# Side-chain changes in a minibinder directed at a tail protein

The starting design was a helical minibinder of 63 residues, modelled with its first and third helices against a patch of strands and loops on the target, a tail protein.

Target sequence: MEINIVAVEGLSGLLDDLDHIPETQRQAAVAAINKTADRTRTQASRLMRNQVDFKASYLDERLKVTKYARGRDLTAVIRGRDRPTSLARFITHVSKGKGVAVAVKPGVARFIKRSFIFKGGTNQQNRLLAVRTDGGKPAGAYKPIRLTDKLWLIYGPSIDQVFRVVRDDVAPAAAEYLETEFNRIMDAEVFK

Starting design: GARAFKKNFWERYLRGEATKRDKREYVRELKRYAKQAGEEGDYDLQRELEILIDFLEEFFAAQ

In silico complex, binder last:
């Protein structure tokens, strides 16, 4: 998601000629864009956790402002990790030898027969969920990875995919905040 | 051949018996099969193997 002044009606003219933007206005735009990016990332994280039962710490590491506005580059970028999320992150109960219960949506648990924790080395945070089948793809699995015909890794949506779901919900508020923050900074500069 | 190799590796892995060398050879073998699938025009299989290869290179490196 790009945060820039294009989506702000009162500021769109600044993009038409970036070389002629007064220095005070350019610096205010940079500050407003970057503050909007940080606030929007936090707001998106909250809405995403209403959709998928991510831990806040997990999102803090994988939904980031990856580029801040600087100089004449008046754009900040919010990006989420595009790899599918391991279902092991949503485990609510392990019934050893029978399967694992997961809750991808908050409060909605599902039991996956013949699933088990697919342990990855010494780092328990890199745990994966696998399922055994009688052959072929596990039913209802989101983009499973075939290890064998009868052994599959199973996943939930990526952070980027869930971020896209909430992006249109946060975009109007981001545009309003950007305009308000830009004007607040400009007013402060005028009264100095 | 390829199926038997894949099954034997994962059963050994689940028992904790796969060495670092075993993991490297498995990925190397998958790369050969992905190339062969592409040369034979089986692009769906090639893509599936490439996804698995990318995953395993990162997964094994983190161990």
């Amino acid at each position: 998601m790009e945060i820039n002044i294009v989506a702000v009606e009162g500021l769109s003219g600044l993009l038409d000629d970036l070389d002629h933007i007064p220095e005070t206005q350019r610096q205010a735009a940079v500050a407003a864009i970057n503050k909007t990016a940080d606030r929007t990332r936090t707001q998106a994280s909250r809405l995403m956790r209403n959709q998928v039962d991510f831990k806040a710490s997990y999102l803090d590491e994988r939904l980031k402002v990856t580029k801040y506005a600087r100089g004449r580059d008046l754009t900040a970028v919010i990006r989420g990790r595009d790899r599918p999320t391991s279902l092991a992150r949503f485990i609510t109960h392990v019934s050893k030898g029978k399967g694992v219960a997961v809750a991808v949506k908050p409060g909605v648990a599902r039991f996956i027969k013949r699933s088990f924790i697919f342990k990855g080395g010494t780092n328990q945070q890199n745990r994966l969920l696998a399922v055994r089948t009688d052959g072929g793809k596990p039913a209802g699995a989101y983009k499973p990875i075939r290890l064998t015909d009868k052994l599959w890794l199973i996943y939930g949506p990526s952070i980027d995919q869930v971020f896209r779901v909430v992006r249109d919900d946060v975009a109007p508020a981001a545009a309003e905040y950007l305009e308000t923050e830009f004007n607040r900074i400009m007013d402060a500069e005028v009264f100095k | 051949g390829a199926r038997a190799f894949k099954k034997n590796f994962w059963e050994r892995y689940l028992r904790g018996e796969a060495t670092k060398r075993d993991k490297r050879e498995y990925v190397r073998e998958l790369k050969r099969y992905a190339k062969q699938a592409g040369e034979e025009g089986d692009y769906d299989l090639q893509r599936e193997l490439e996804i698995l290869i990318d995953f395993l290179e990162e997964f094994f490196a983190a161990q």

On the binder's first helix, Trp10, Tyr13 and Leu14 gathered around target Phe118, while Arg3 and Glu11 formed salt bridges with target Asp149 and Arg132. On the third, Phe55 and Phe59 shared target Leu128, and Glu48 and Glu58 paired with target Arg146 and Arg83. The binder's terminal Gln63 rested against target Gly120 and Gly121.

Every structure and binding outcome described here was predicted by computation rather than measured. Each variant was made from the current lead, initially the starting design, and compared with it.

## 1. Positions 10 and 11

With tryptophan 10 changed to phenylalanine and glutamate 11 to alanine, the model expected binding to fall sharply. Trp10 had lain against target Phe118, Leu147, Thr148 and Leu151, and Glu11 had paired with target Arg132. Phenylalanine offers less surface and alanine no charge, so either could have contributed. The variant could not be placed reliably and was set aside.

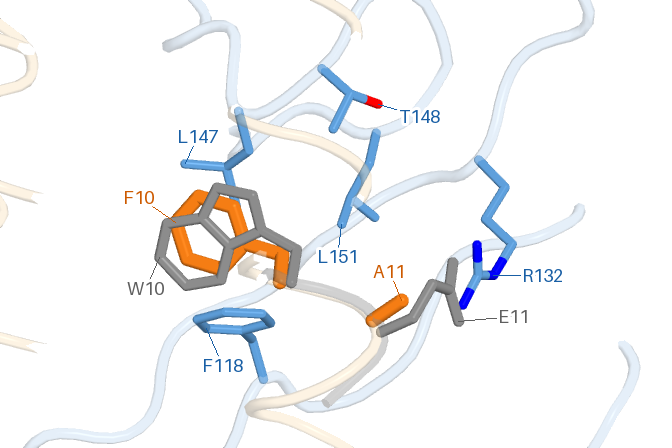
Tryptophan 10 to phenylalanine and glutamate 11 to alanine, overlaid on the earlier pose near target Phe118, Arg132 and Leu147, with old side chains gray, new ones orange and target residues blue. Dashes in these pictures mark polar contacts in a single prediction; the discussion ignores those that don't recur across predictions.

## 2. Positions 48 and 63

Changing glutamate 48 to tyrosine and glutamine 63 to leucine gave about the same predicted binding as the current lead. Tyr48 replaced the salt bridge to target Arg146 with packing against that residue and a hydrogen bond to its backbone, perhaps an even trade. Leu63 kept contact with target Gly120 but not Gly121. Neither change was retained.

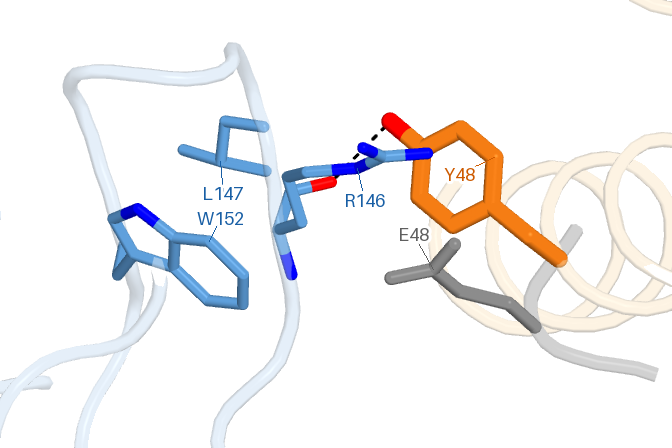
Glutamate 48 to tyrosine, beside target Arg146, Leu147 and Trp152.

## 3. Positions 11 and 48

For glutamate 11 to tyrosine with glutamate 48 to tyrosine, the computed outcome was strongly negative. The binder gave up the charges that had paired with target Arg132 and Arg146, and no dependable pose emerged. Since Tyr48 had been tolerated in variant 2, suspicion fell on Tyr11 or on the combination.

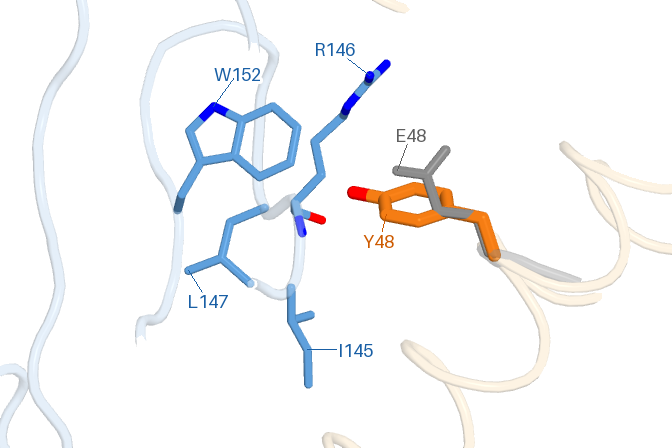
Glutamate 48 to tyrosine, overlaid on the earlier pose near target Ile145, Arg146 and Trp152.

## 4. Positions 10 and 26

When tryptophan 10 became phenylalanine and tyrosine 26 became valine, binding was expected to fall. Tyr26, on the second helix, had only grazed target Leu147, which Trp10 also contacted. Shrinking both side chains may have left that leucine less covered, although the variant's placement was too uncertain to show this.

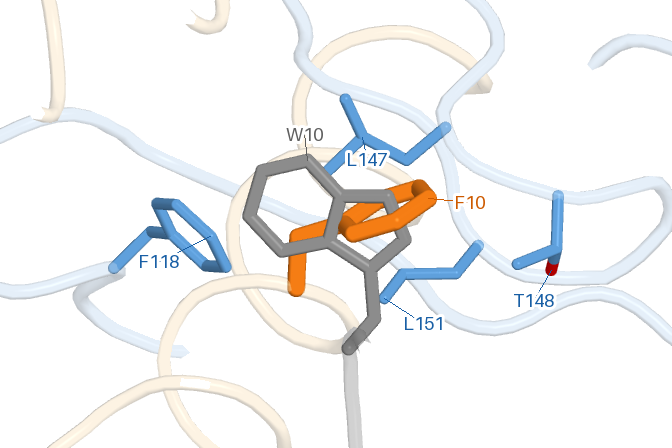
Tryptophan 10 to phenylalanine, overlaid on the earlier pose among target Phe118, Leu147, Thr148 and Leu151.

## 5. Positions 7 and 10

The variant carrying lysine 7 to threonine and tryptophan 10 to tyrosine was predicted to bind far more weakly than the current lead. Lys7 had merely brushed target Thr148, whereas Trp10 had occupied a largely hydrophobic patch that a smaller ring with a hydroxyl might suit poorly. No reliable pose was found, and the two effects could not be separated.

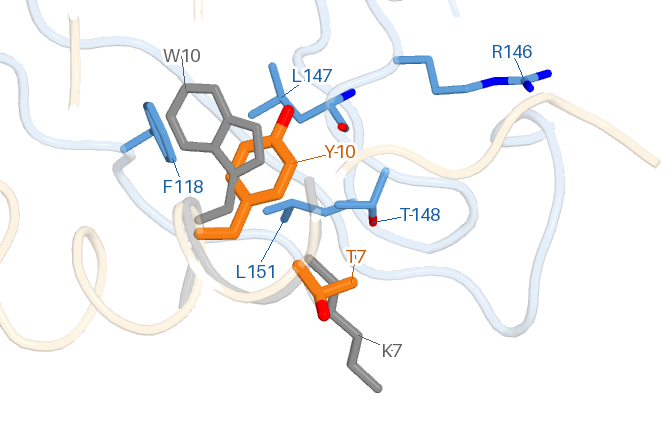
Lysine 7 to threonine and tryptophan 10 to tyrosine, overlaid on the earlier pose near target Phe118, Leu147 and Thr148.

## 6. Positions 3 and 48

Arginine 3 to lysine, combined with glutamate 48 to phenylalanine, was computed to be strongly unfavorable, and the model settled on no arrangement. The original residues had formed salt bridges with target Asp149 and Arg146, respectively. Lysine keeps the charge but has a shorter reach, while phenylalanine can supply neither a salt bridge nor the hydrogen bond seen with Tyr48.

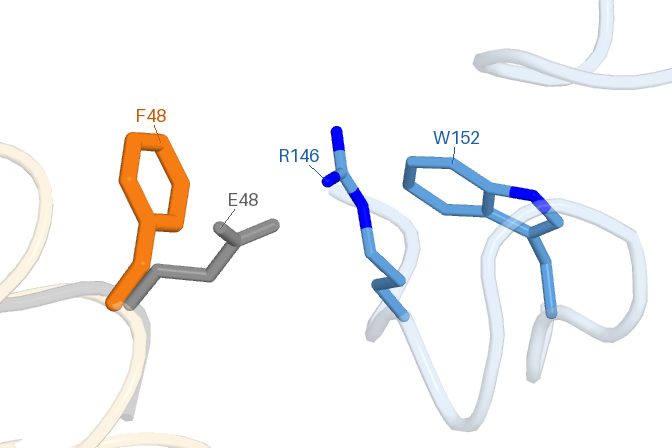
Glutamate 48 to phenylalanine, overlaid on the earlier pose beside target Arg146 and Trp152.

## 7. Positions 2 and 47

For alanine 2 to valine and arginine 47 to glutamate, the model expected binding to rise. Neither position touched the target consistently before or after, and Gln63 lost its contact with target Gly121, so the contacts did not explain the gain. A more negative binder may have suited a site rich in arginine and lysine. This variant became the current lead.

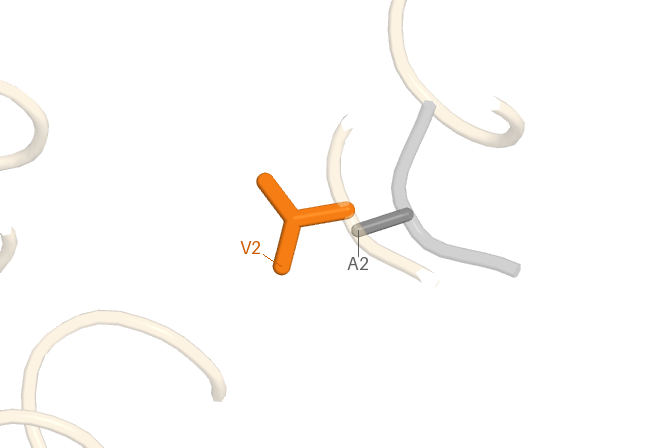
Alanine 2 to valine, with no target residue close enough to be drawn.

## 8. Positions 10 and 13

Changing tryptophan 10 to phenylalanine and tyrosine 13 to leucine gave much weaker predicted binding, without a trustworthy pose. In the current lead, both original rings lay against target Phe118, and Trp10 and Tyr13 made hydrogen bonds to the backbone of target Leu147 and Lys119, respectively. Neither replacement side chain can form such a bond, which may have compounded the loss of aromatic surface.

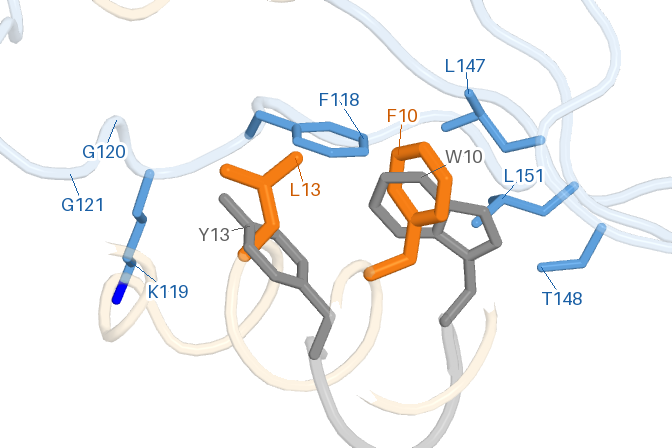
Tryptophan 10 to phenylalanine and tyrosine 13 to leucine, near target Phe118, Lys119 and Leu147.

## 9. Positions 48 and 55

The computed effect of glutamate 48 to serine with phenylalanine 55 to histidine was heavily negative. Phe55 had nestled against target Leu128, Ile145 and Leu153, a nonpolar surface that plausibly disfavors histidine. Serine, meanwhile, could not reproduce the salt bridge to target Arg146. The model could not position this variant with confidence.

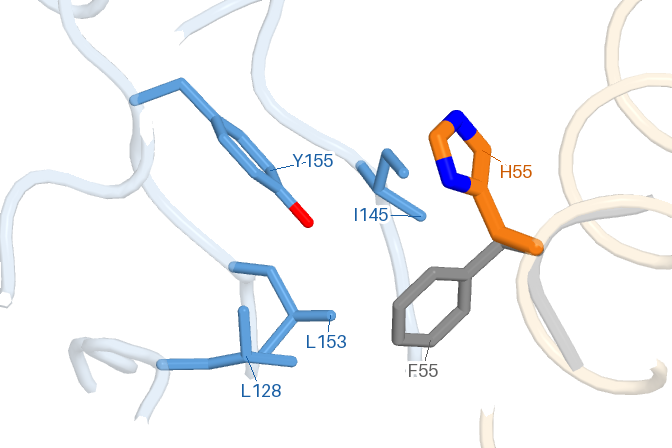
Phenylalanine 55 to histidine, overlaid on the earlier pose among target Leu128, Ile145, Leu153 and Tyr155.

## 10. Positions 10 and 48

With tryptophan 10 changed to tyrosine and glutamate 48 to tryptophan, binding was expected to drop steeply. The changes removed the indole that had met target Phe118, Leu147 and Thr148, and put a bulky, neutral ring in place of the partner of target Arg146. Both helices may have been unsettled, but no firm pose was available to inspect.

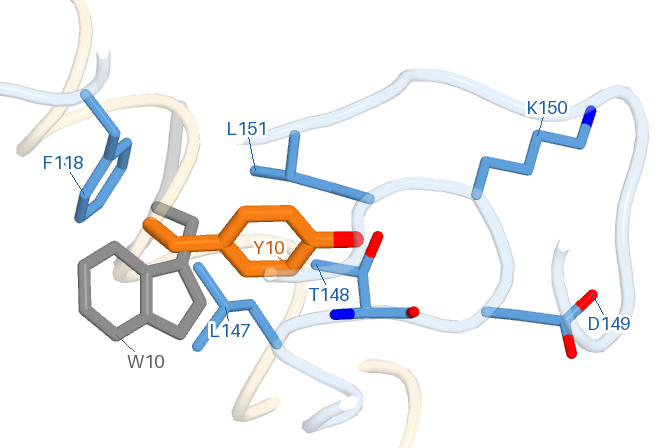
Tryptophan 10 to tyrosine, overlaid on the earlier pose near target Phe118, Leu147 and Thr148.

## 11. Positions 13 and 48

The variant with tyrosine 13 to leucine and glutamate 48 to aspartate was predicted to bind far less strongly than the current lead, and its placement was unresolved. Leucine lacks the ring and hydroxyl with which Tyr13 had engaged target Phe118 and Lys119. Aspartate preserves the charge but, being one carbon shorter, may have reached target Arg146 less easily.

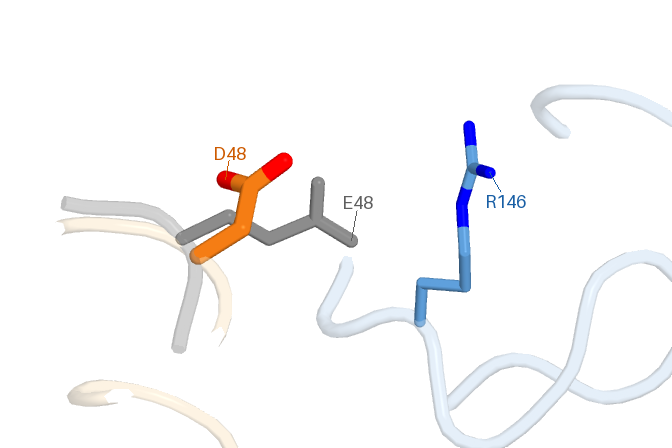
Glutamate 48 to aspartate, overlaid on the earlier pose beside target Arg146.

## 12. Positions 58 and 63

Glutamate 58 to glutamine, together with glutamine 63 to alanine, had a negative computed outcome. The salt bridge to target Arg83 became a hydrogen bond from neutral Gln58, and Ala63 only skimmed target Gly120 and Gly121, where Gln63 had rested against Gly120. Lost charge pairing, looser packing or both could have been responsible.

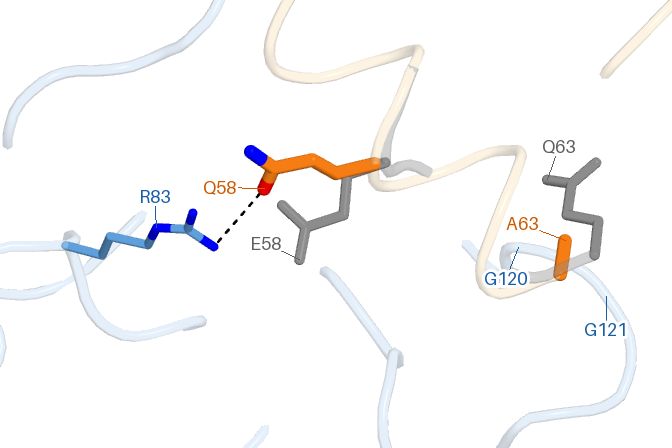
Glutamate 58 to glutamine and glutamine 63 to alanine, near target Arg83, Gly120 and Gly121.

## 13. Positions 48 and 63

For glutamate 48 to proline and glutamine 63 to leucine, the model expected weaker binding. Pro48 lost the salt bridge to target Arg146 without finding another lasting contact, and Leu63 left target Gly120 for a light touch on Gly121. Leucine had been tolerated in variant 2, so proline, which tends to distort helices, was the likelier cause.

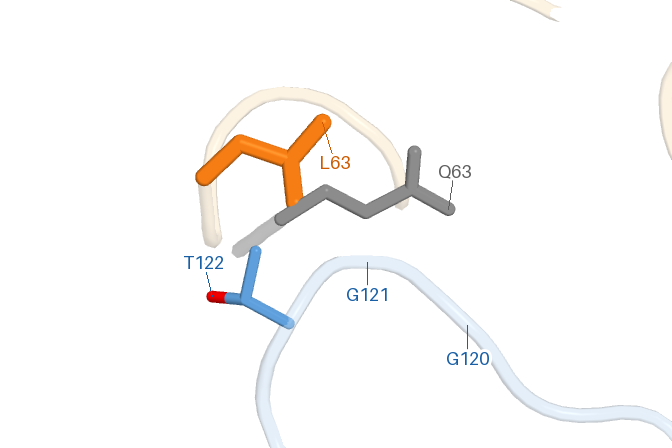
Glutamine 63 to leucine, beside target Gly120, Gly121 and Thr122.

## 14. Positions 6 and 52

Changing lysine 6 to arginine and leucine 52 to tyrosine yielded a binder predicted to be weaker than the current lead. Both positions had made only glancing contacts, near target Leu147. Tyr52 now leaned on target Ile145, Arg6 hydrogen-bonded to the backbone of target Arg146, and Gln63 gained a bond to the backbone of target Gly120. However, Arg6 also brought its positive charge close to that of Arg146, and repulsion may have outweighed these additions.

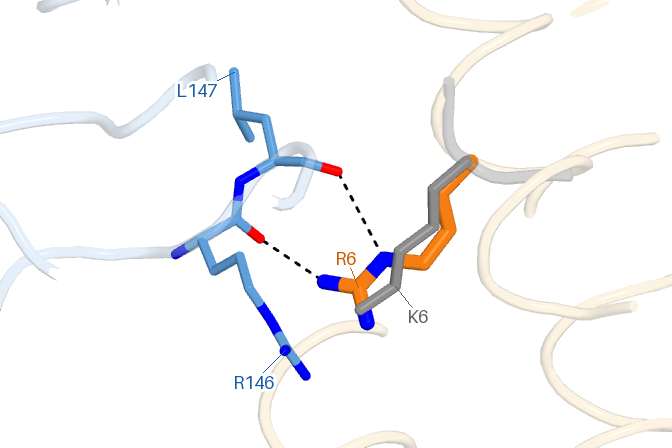
Lysine 6 to arginine, beside target Arg146 and Leu147.

## 15. Positions 6 and 29

For lysine 6 to isoleucine with glutamate 29 to glutamine, the computed outcome was strongly positive. Lys6 had scarcely reached target Leu147 and Thr148, whereas Ile6 sat against Leu147, a natural hydrophobic partner. Position 29 had no persistent target contact in either form.

The pose also shifted. Binder Lys7 and Glu47 gained salt bridges with target Asp149 and Lys143, respectively, while Arg3 parted from target Asp149, Trp10 from target Thr148 and Tyr13 from target Phe118. Ile6 offered the more direct explanation, but it was never tested alone. Both changes were kept.

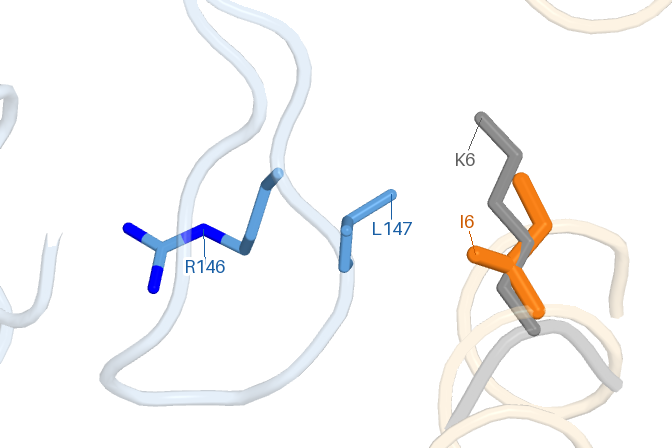
Lysine 6 to isoleucine near target Arg146 and Leu147, with the old binder overlaid on the new pose.

## The final design and the target's preferences

Variant 15 was the best overall, with a confidently modelled interface and far stronger predicted binding than the starting design. It carried forward Val2, Ile6, Gln29 and Glu47.

Final design: GVRAFIKNFWERYLRGEATKRDKREYVRQLKRYAKQAGEEGDYDLQEELEILIDFLEEFFAAQ

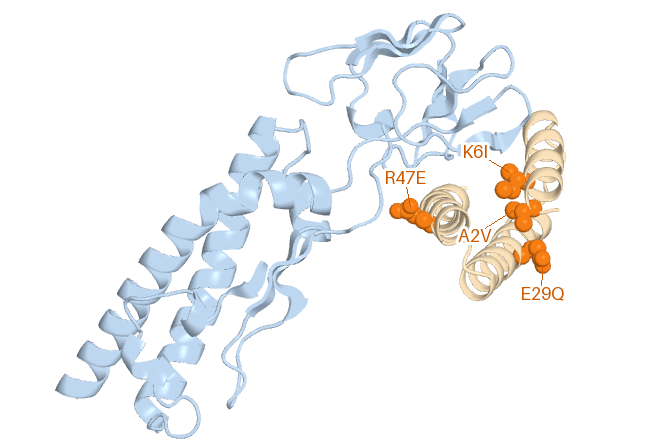
The whole final complex, with the target pale blue, the binder pale orange and side chains that differ from the start as orange spheres.

The predictions favored a hydrophobic center spanning two binder helices. On the first, Ile6, Trp10 and Leu14 covered target Leu147 and Phe118. On the third, Phe55 and Phe59 met target Leu128, extending respectively to the Pro84–Ser86 and Phe118–Gly120 stretches, while Glu48, Ile51 and Leu52 lay against target Ile145. Complementary charges lined the edge, with binder Lys7, Glu47 and Glu58 opposite target Asp149, Lys143 and Arg81.

Because changes always came in pairs, the preferences at single positions remained inferences. The predictions favored tryptophan at 10 over smaller rings, tyrosine at 13, phenylalanine at 55, a nonpolar side chain at 6 and glutamate at 11, 47 and 58. At 48, glutamate was the safest choice, with tyrosine tolerated in one pairing. They argued against proline in the third helix, a polar ring beside target Leu128 and positive charge close to target Arg146.